Researcher: This site on HypB, a bacterial protein that helps supply nickel to hydrogenases, mixes greasy side chains, arginines and a glycine-rich loop. How can a small helical binder cover the hydrocarbon while satisfying the polar groups around it?

The target sequence: MCESCGCGERSLRVEVAREILSRNKEVAERNRAWFQRLGVKAVNLVGSPGAGKTTLIEATARALSGRRLAVIEGDPETRRDAERLESLGIPVAAVTTGGVCHLDAAMVHRAFHELAGPPPEILFIENVGNLLCPADFDLGEELSVVVLSVTEGEDKPEKYPQAFRRARALVLTKLDLLPYVDFDPEKVAERARRINPEIEIFRVSARTGEGLEEWVKFLLE

The starting 64-residue binder: MSEKIMKMFKKVAEKFEKKLENAESDEEYEEVFQDMIILNGLYRYSEETGDEEVVEEMLKQMLQ

Here is the predicted structure of the unmutated complex.
Amino acid sequence: MCESCGCGERSLRVEVAREILSRNKEVAERNRAWFQRLGVKAVNLVGSPGAGKTTLIEATARALSGRRLAVIEGDPETRRDAERLESLGIPVAAVTTGGVCHLDAAMVHRAFHELAGPPPEILFIENVGNLLCPADFDLGEELSVVVLSVTEGEDKPEKYPQAFRRARALVLTKLDLLPYVDFDPEKVAERARRINPEIEIFRVSARTGEGLEEWVKFLLE
Amino acid sequence: MSEKIMKMFKKVAEKFEKKLENAESDEEYEEVFQDMIILNGLYRYSEETGDEEVVEEMLKQMLQ
């Protein structure tokens, strides 16, 4: 449907967008019920491509040895990340979005049922790499987590407030690079808490292991 | 979904992401956001129906 013209078209666009989100919410609620029934903790990871989402999943899996994990990957460019995770015994299902900037609940539903093996205890949904689009699409996840590298801008909370408002946690990654970048974790933390006072903040280096213990304890709660 | 249509979705998505990065007001953010939601609805329609003629026409309009 074209919505390019003007006055009445703006109102119609708002109604169409609300309807699309409402239909997605219905599927998300079915996913949520399904995950709860199966004992699956679904975690939606939102962040830019350079945020370190796959590396964080990999480090988390090593720390949670013996637990069943699975990953849904949104729009991967190559099989490289999936192969790394699979080498650790983690089933991966890939979703091709066609370049649309986010996953929706129907994609997650399909991918979950394509996963090999028994239901996981923790399901990571590695969302498409941006901070805006994924924020409004409920997938049926139990936790939404923003992943942000110290190599990114400190203004991300203010620029993408919806993602931070929804998130239960913010994970600041690549902490080992902090001496080499102009990035103040405290400023980002203050900005994130201004938007969401309840947000938990974790400072992690997957490379050195710094901060992983607290992050893992949070996931297991 | 055909390779042609998938490439068009990617082009539209890239356009909207750039508009978002350049947005200077809450109103501009909201408009781009609504466009992205509608693009998702079009993607759902394409997946569910296979009606590539309508989808292609709408994607062309979004690129203009």

Modeller: Every structure here is a prediction, and each substitution's effect is inferred from those models rather than measured.

Researcher: The first trial combines p.Lys10Glu and p.Arg44Ile. Binder Lys10 rests on target Gly99, while Arg44 forms a salt bridge with target Asp104 close to the like-charged Arg110.

Modeller: It ranks worse than the starting design, which we keep. No reliable binding pose emerges. Losing the Asp104 pairing may outweigh any relief from repulsion, but the charge reversal at position 10 could also be responsible.

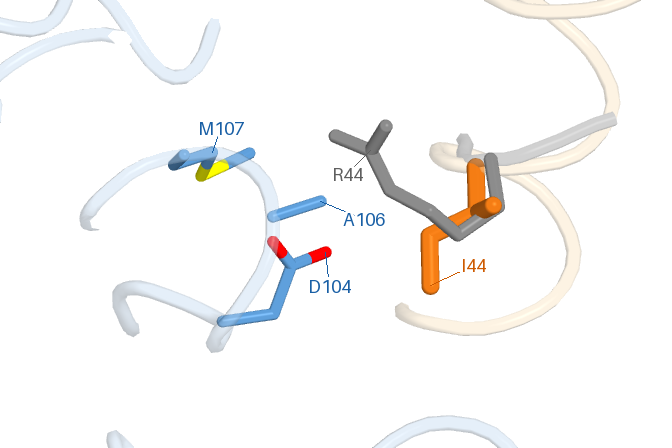
Binder p.Arg44Ile near target Asp104, Ala106 and Met107, with the old side chain gray, the new one orange and target residues blue. In every panel, a dashed line is a polar contact in that particular model; the text goes by what most predictions agree on, which may be fewer bonds.

Researcher: What about p.Met6Ser with p.Gln61Val? Met6 lies against target Gly98, and Gln61 has no consistent target contact.

Modeller: The ranking is about the same, so neither is adopted. Ser6 still touches Gly98 and hydrogen-bonds to its backbone, while Val61 stays out of the interface. A large side chain seems unnecessary at position 6.

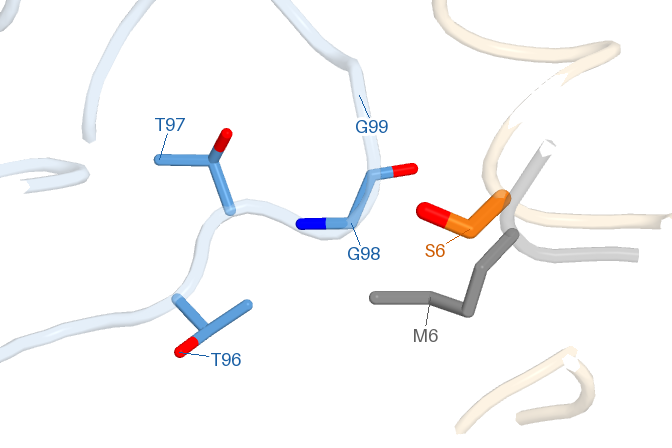
Binder p.Met6Ser beside target residues Thr96 to Gly99.

Researcher: Take p.Glu31Asp and p.Asn40Gln. Glu31 pairs with target Arg10 and makes a backbone hydrogen bond to Arg13. Asn40 hydrogen-bonds to target His102 and Asp104 and touches Phe137.

Modeller: This ranks far better and becomes the best design so far. Asp31 forms salt bridges with both arginines. Gln40 loses the Asp104 bond but contacts target Val100 and Phe137 and hydrogen-bonds to the His102 backbone. Its extra methylene may help it span nonpolar surface to reach a polar partner, though the two substitutions' contributions cannot be separated.

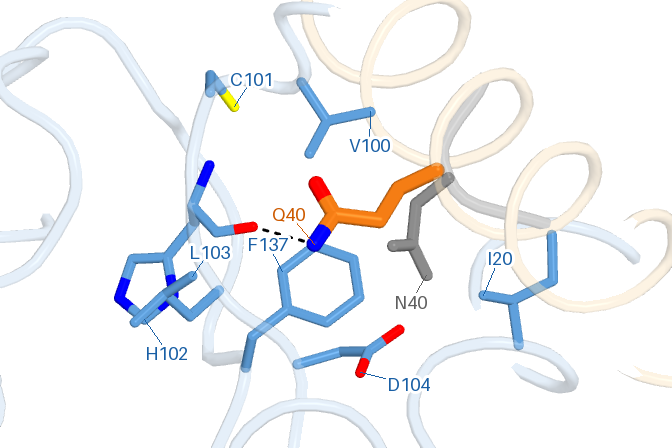
Binder p.Asn40Gln among target Val100, His102, Asp104 and Phe137.

Researcher: On that design, consider p.Glu24Lys and p.Gln34Ile. Glu24 sits in a binder loop with no regular target contact, and Gln34 leans on target Val14.

Modeller: The pair ranks far worse and is dropped, with no dependable pose predicted. The earlier contacts do not explain this. Added positive charge might be unwelcome at an arginine-bearing site, but either substitution could be at fault.

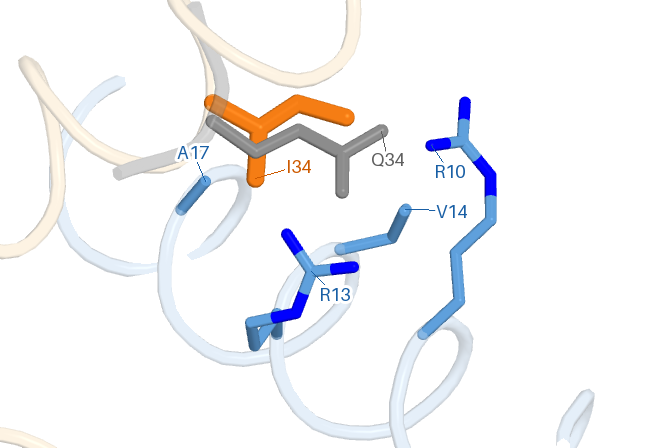
Binder p.Gln34Ile near target Arg10, Arg13, Val14 and Ala17.

Researcher: How do p.Met6Gln and p.Ile38Asn fare? Met6 touches target Gly98, and Ile38, on the binder's second helix, lies along target Arg13.

Modeller: They rank far worse, leave the pose uncertain and are discarded. Since position 6 tolerates serine in the starting design, I suspect Asn38. An arginine's stem is hydrocarbon, and a short amide probably covers it poorly.

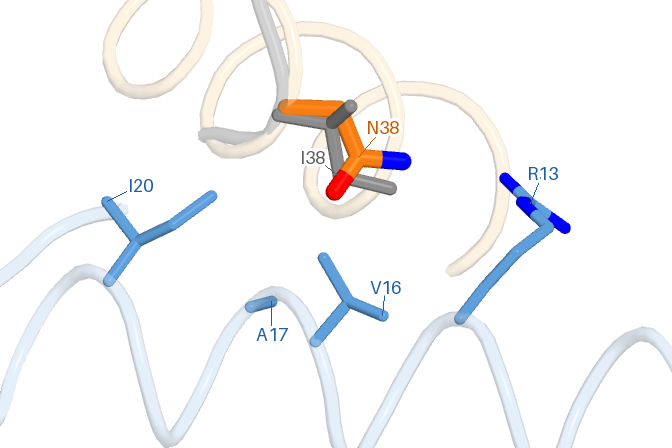
Binder p.Ile38Asn, overlaid on the earlier design's pose, near target Arg13, Val16, Ala17 and Ile20.

Researcher: Another trial joins p.Phe9Tyr to p.Gln40Val. Phe9 only grazes target Gly98, whereas Gln40 contacts target Val100, Phe137 and the His102 backbone.

Modeller: We keep neither, as the variant ranks far worse and has no trustworthy pose. Valine's side chain cannot hydrogen-bond as asparagine's and glutamine's do, which is a plausible cause. The hydroxyl added at position 9 might also interfere.

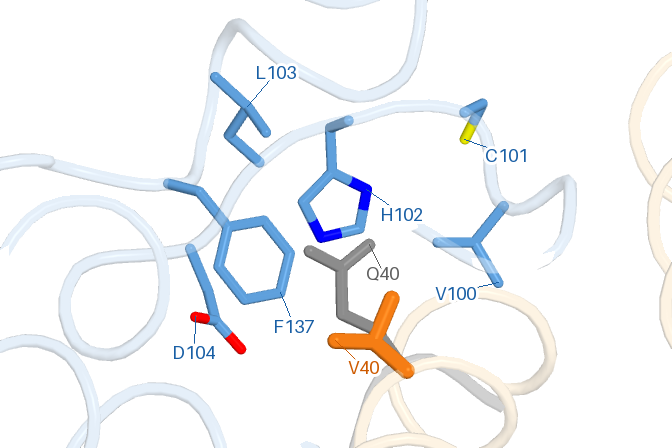
Binder p.Gln40Val facing target Val100, His102, Asp104 and Phe137.

Researcher: Suppose p.Gln34Ile comes with p.Phe33Ile. Phe33 currently sits against target Pro134, and Gln34 against target Val14.

Modeller: That combination ranks far better, and both are carried forward. Ile33 retains Pro134, while Ile34 covers target Arg13 as well as Val14. Elsewhere, binder Glu21 meets target Leu132 and binder Glu30 pairs with target Arg10. The isoleucines may fit these nonpolar surfaces more snugly. Ile34 is evidently acceptable here, so its earlier setback probably reflects Lys24 or a need for the accompanying change at 33.

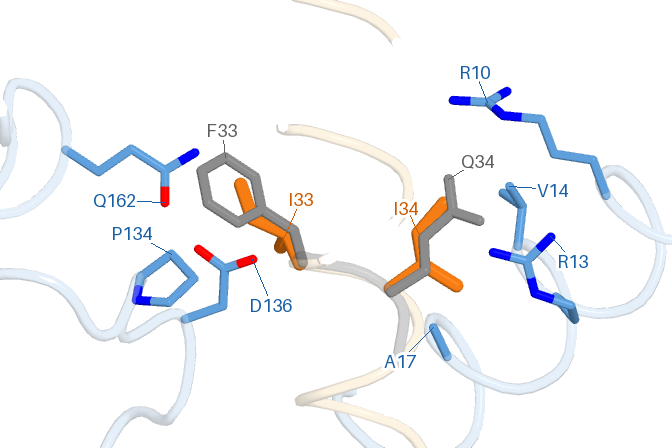
Binder p.Gln34Ile and p.Phe33Ile with target Arg13, Val14 and Pro134.

Researcher: What happens with p.Phe9Met and p.Glu47Gly? Phe9 just brushes target Gly98, and Glu47 forms a salt bridge with target Arg110.

Modeller: The result ranks far worse and is set aside. Met9 reaches target Val100, but Gly47 has no lasting contact, and binder Arg44 leaves target Ala106. Removing the acid may leave Arg44 and target Arg110 repelling each other, and glycine tends to loosen helices. Met9 could still share the blame.

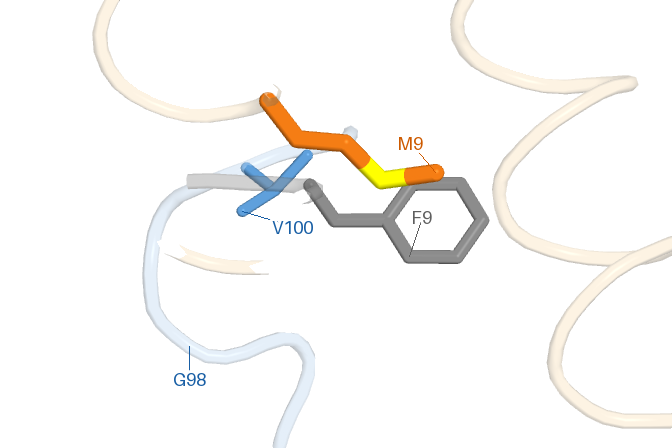
Binder p.Phe9Met beside target Gly98 and Val100.

Researcher: Consider p.Lys10Arg with p.Ile37Asp. Lys10 makes slight contact with target Gly98, while Ile37 nestles among target Ala17, Ile20, Leu21 and Phe137.

Modeller: This ranks far worse, yields no convincing pose and is rejected. Arginine preserves the charge at position 10, so Asp37 is the likelier cause. Burying a carboxylate in a hydrophobic pocket strips away its water without supplying a partner.

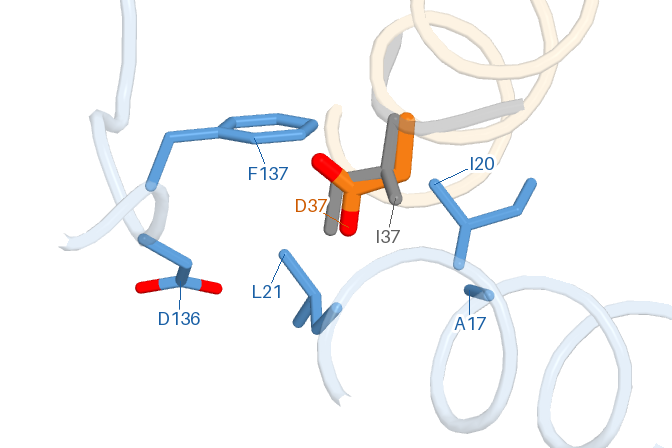
Binder p.Ile37Asp, overlaid on the earlier design's pose, among target Ala17, Ile20, Leu21 and Phe137.

Researcher: And p.Ile33Ser with p.Ile38Met? Those isoleucines contact target Pro134 and Arg13, respectively.

Modeller: Together they rank far worse, without a settled pose, so both isoleucines stay. Serine may be too small and polar to cover the proline ring. Methionine is hydrophobic, but its flexible chain may fit differently from branched isoleucine. Either could account for the drop.

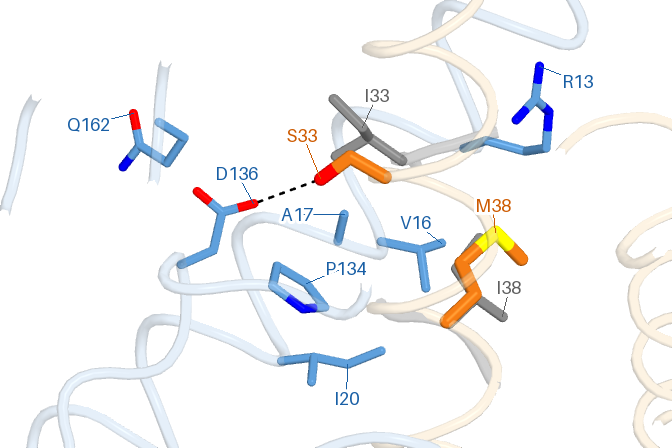
Binder p.Ile38Met and p.Ile33Ser near target Arg13, Ile20 and Pro134.

Researcher: On the binder's first helix we have p.Ala13Asn and p.Glu17Gln. Ala13 skims target Gly99, and Glu17 lightly touches target Gly99 and Cys101.

Modeller: The variant ranks better, making it the best design so far. Asn13 settles against Gly99 and hydrogen-bonds to its backbone. Gln17 remains peripheral, now also brushing target Asn130 and Leu132. An amide plausibly suits the exposed backbone of a glycine loop, although removing the charge at 17 may contribute too.

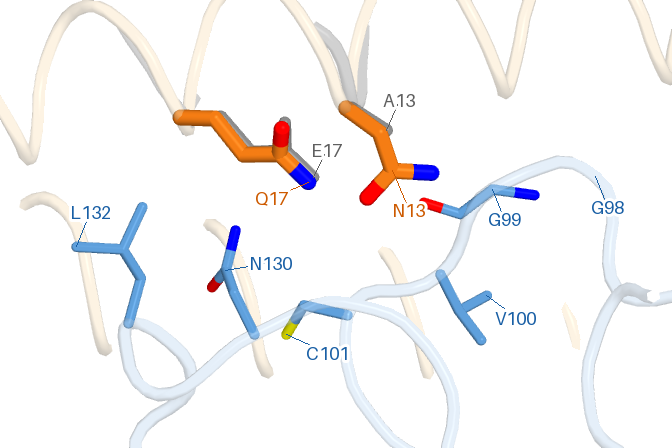
Binder p.Ala13Asn and p.Glu17Gln beside target Gly99, Cys101, Asn130 and Leu132.

Researcher: What of p.Tyr29Asp and p.Tyr43His? Tyr29 has only glancing contact with target Leu132. Tyr43 hydrogen-bonds to the target's Thr96 backbone and lies against Thr97, Val100 and Met107.

Modeller: The ranking hardly moves, and both tyrosines remain. Asp29 makes no stable contact. His43 loses Met107 but keeps Thr97 and Val100, shifting the hydrogen bond to the Thr97 backbone. A smaller polar ring appears able to do much the same job.

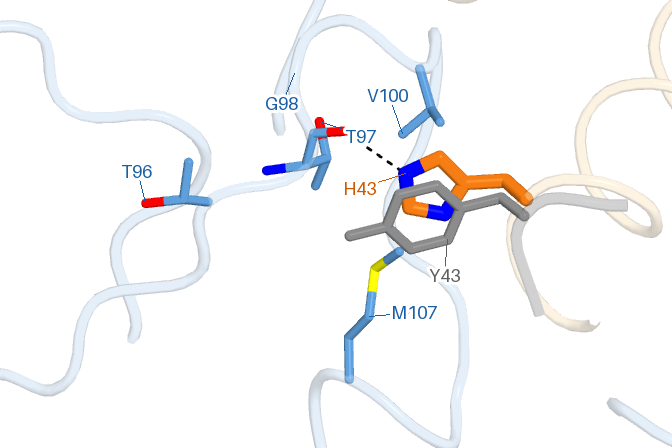
Binder p.Tyr43His near target Thr96, Thr97, Val100 and Met107.

Researcher: Take p.Asp31Asn with p.Ile33Val. Asp31 has a salt bridge to target Arg10 and a backbone hydrogen bond to Arg13, and Ile33 covers target Pro134.

Modeller: It ranks about level, so nothing is carried over. Asn31 replaces the salt bridge with a hydrogen bond to Arg10 and keeps the Arg13 bond, while Val33 still meets Pro134. This suggests that the charge at 31 is dispensable and that a smaller branched residue suffices at 33.

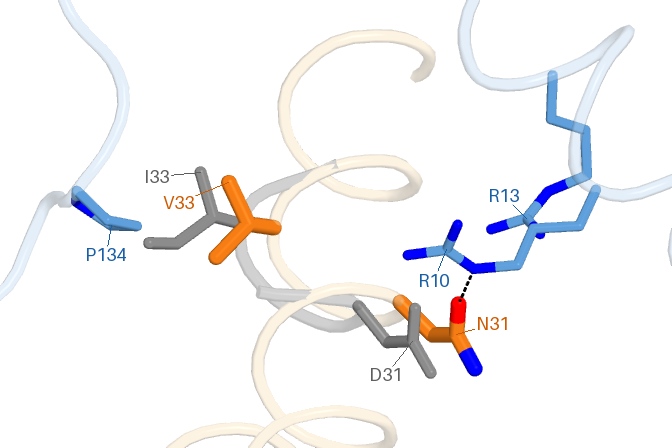
Binder p.Asp31Asn and p.Ile33Val with target Arg10, Arg13 and Pro134.

Researcher: Here p.Ile37Asp is paired with p.Ile38Val. Ile37 occupies the target pocket of Ala17, Ile20, Leu21 and Phe137, and Ile38 rests on target Arg13.

Modeller: The design ranks far worse, lacks a credible pose and is not kept. Both Asp37 variants behave this way despite different companions, strengthening the inference that the pocket disfavors a buried charge. That leaves the effect of Val38 itself unknown.

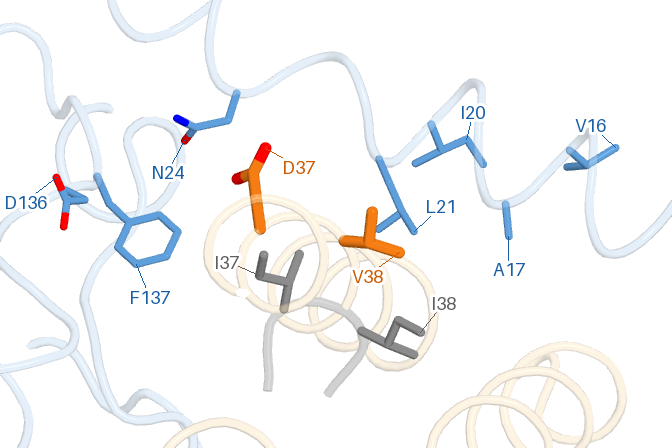
Binder p.Ile37Asp and p.Ile38Val facing target Ala17, Ile20, Leu21 and Phe137.

Researcher: How about p.Asp31Trp alongside p.Tyr43His? Asp31 engages target Arg10 and Arg13, while Tyr43 spans target Thr96, Thr97, Val100 and Met107.

Modeller: There is no appreciable change in rank, and the best design so far stands. Trp31 lies across target Arg10, Arg13 and Val14, so packing may compensate for the lost polar bonds. His43 again hydrogen-bonds to the Thr97 backbone, supporting it as a workable alternative to tyrosine.

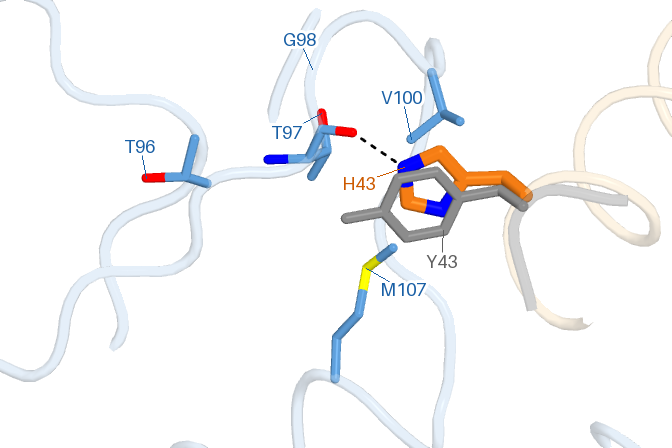
Binder p.Tyr43His with target Thr97, Gly98, Val100 and Met107.

Researcher: And p.Gly41Pro with p.Tyr43Phe? Gly41, within the second helix, sits at the edge of target Ile20. Tyr43 bonds to the target's Thr96 backbone and contacts Thr97, Val100 and Met107.

Modeller: These rank far worse and are left out. Pro41 presses on Ile20, while Phe43 touches target Thr96, Thr97 and Gly98 without a hydrogen bond. Proline may distort the helix, and phenylalanine lacks the polar group that both tyrosine and histidine offer. The trial cannot distinguish these explanations.

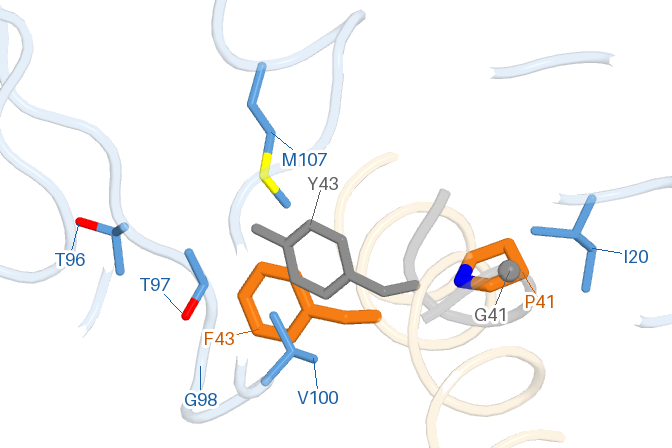
Binder p.Tyr43Phe and p.Gly41Pro near target Ile20, Thr96, Thr97 and Gly98.

Researcher: Which design comes out best overall?

Modeller: The one carrying p.Ala13Asn, p.Glu17Gln, p.Glu31Asp, p.Phe33Ile, p.Gln34Ile and p.Asn40Gln. It ranks far better than the start, and its interface is predicted with confidence.

The final sequence: MSEKIMKMFKKVNEKFQKKLENAESDEEYEDVIIDMIILQGLYRYSEETGDEEVVEEMLKQMLQ

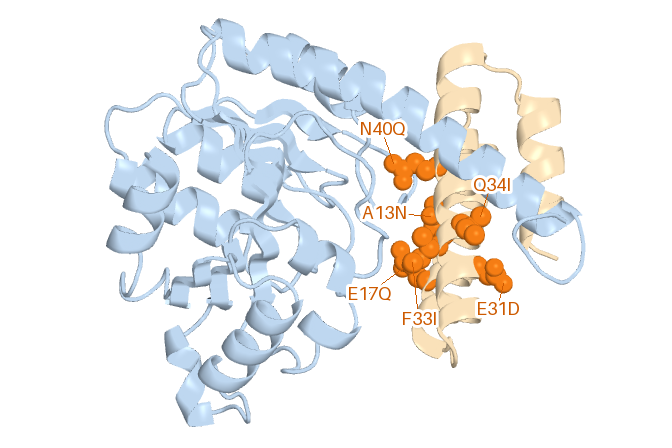
The final complex, with the target pale blue, the binder pale orange and side chains that differ from the start as orange spheres.

Researcher: So what does this target want from a binder?

Modeller: The predictions favor a hydrophobic center on the binder's second helix: Ile37 in the target pocket of Ala17, Ile20, Leu21 and Phe137, Ile34 and Ile38 along target Arg13, and isoleucine or valine at 33 against target Pro134.

Around it, they favor side chains that both pack and hydrogen-bond to the target's loop backbone: Gln40 at His102, Asn13 at Gly99, and tyrosine or histidine at 43 near Thr96 and Thr97. The best design also keeps binder Asp35, Arg44 and Glu47 paired with target Arg13, Asp104 and Arg110, respectively. Position 31 is permissive, accepting an acid, an amide or tryptophan.

Because the substitutions come in pairs, the cautions are inferences. The clearest is against a charge at 37. The predictions also discourage small polar residues at 33 and 38, removing the hydrogen-bonding groups at 40 and 43, breaking the salt bridges at 44 and 47, and introducing proline or glycine into the second helix.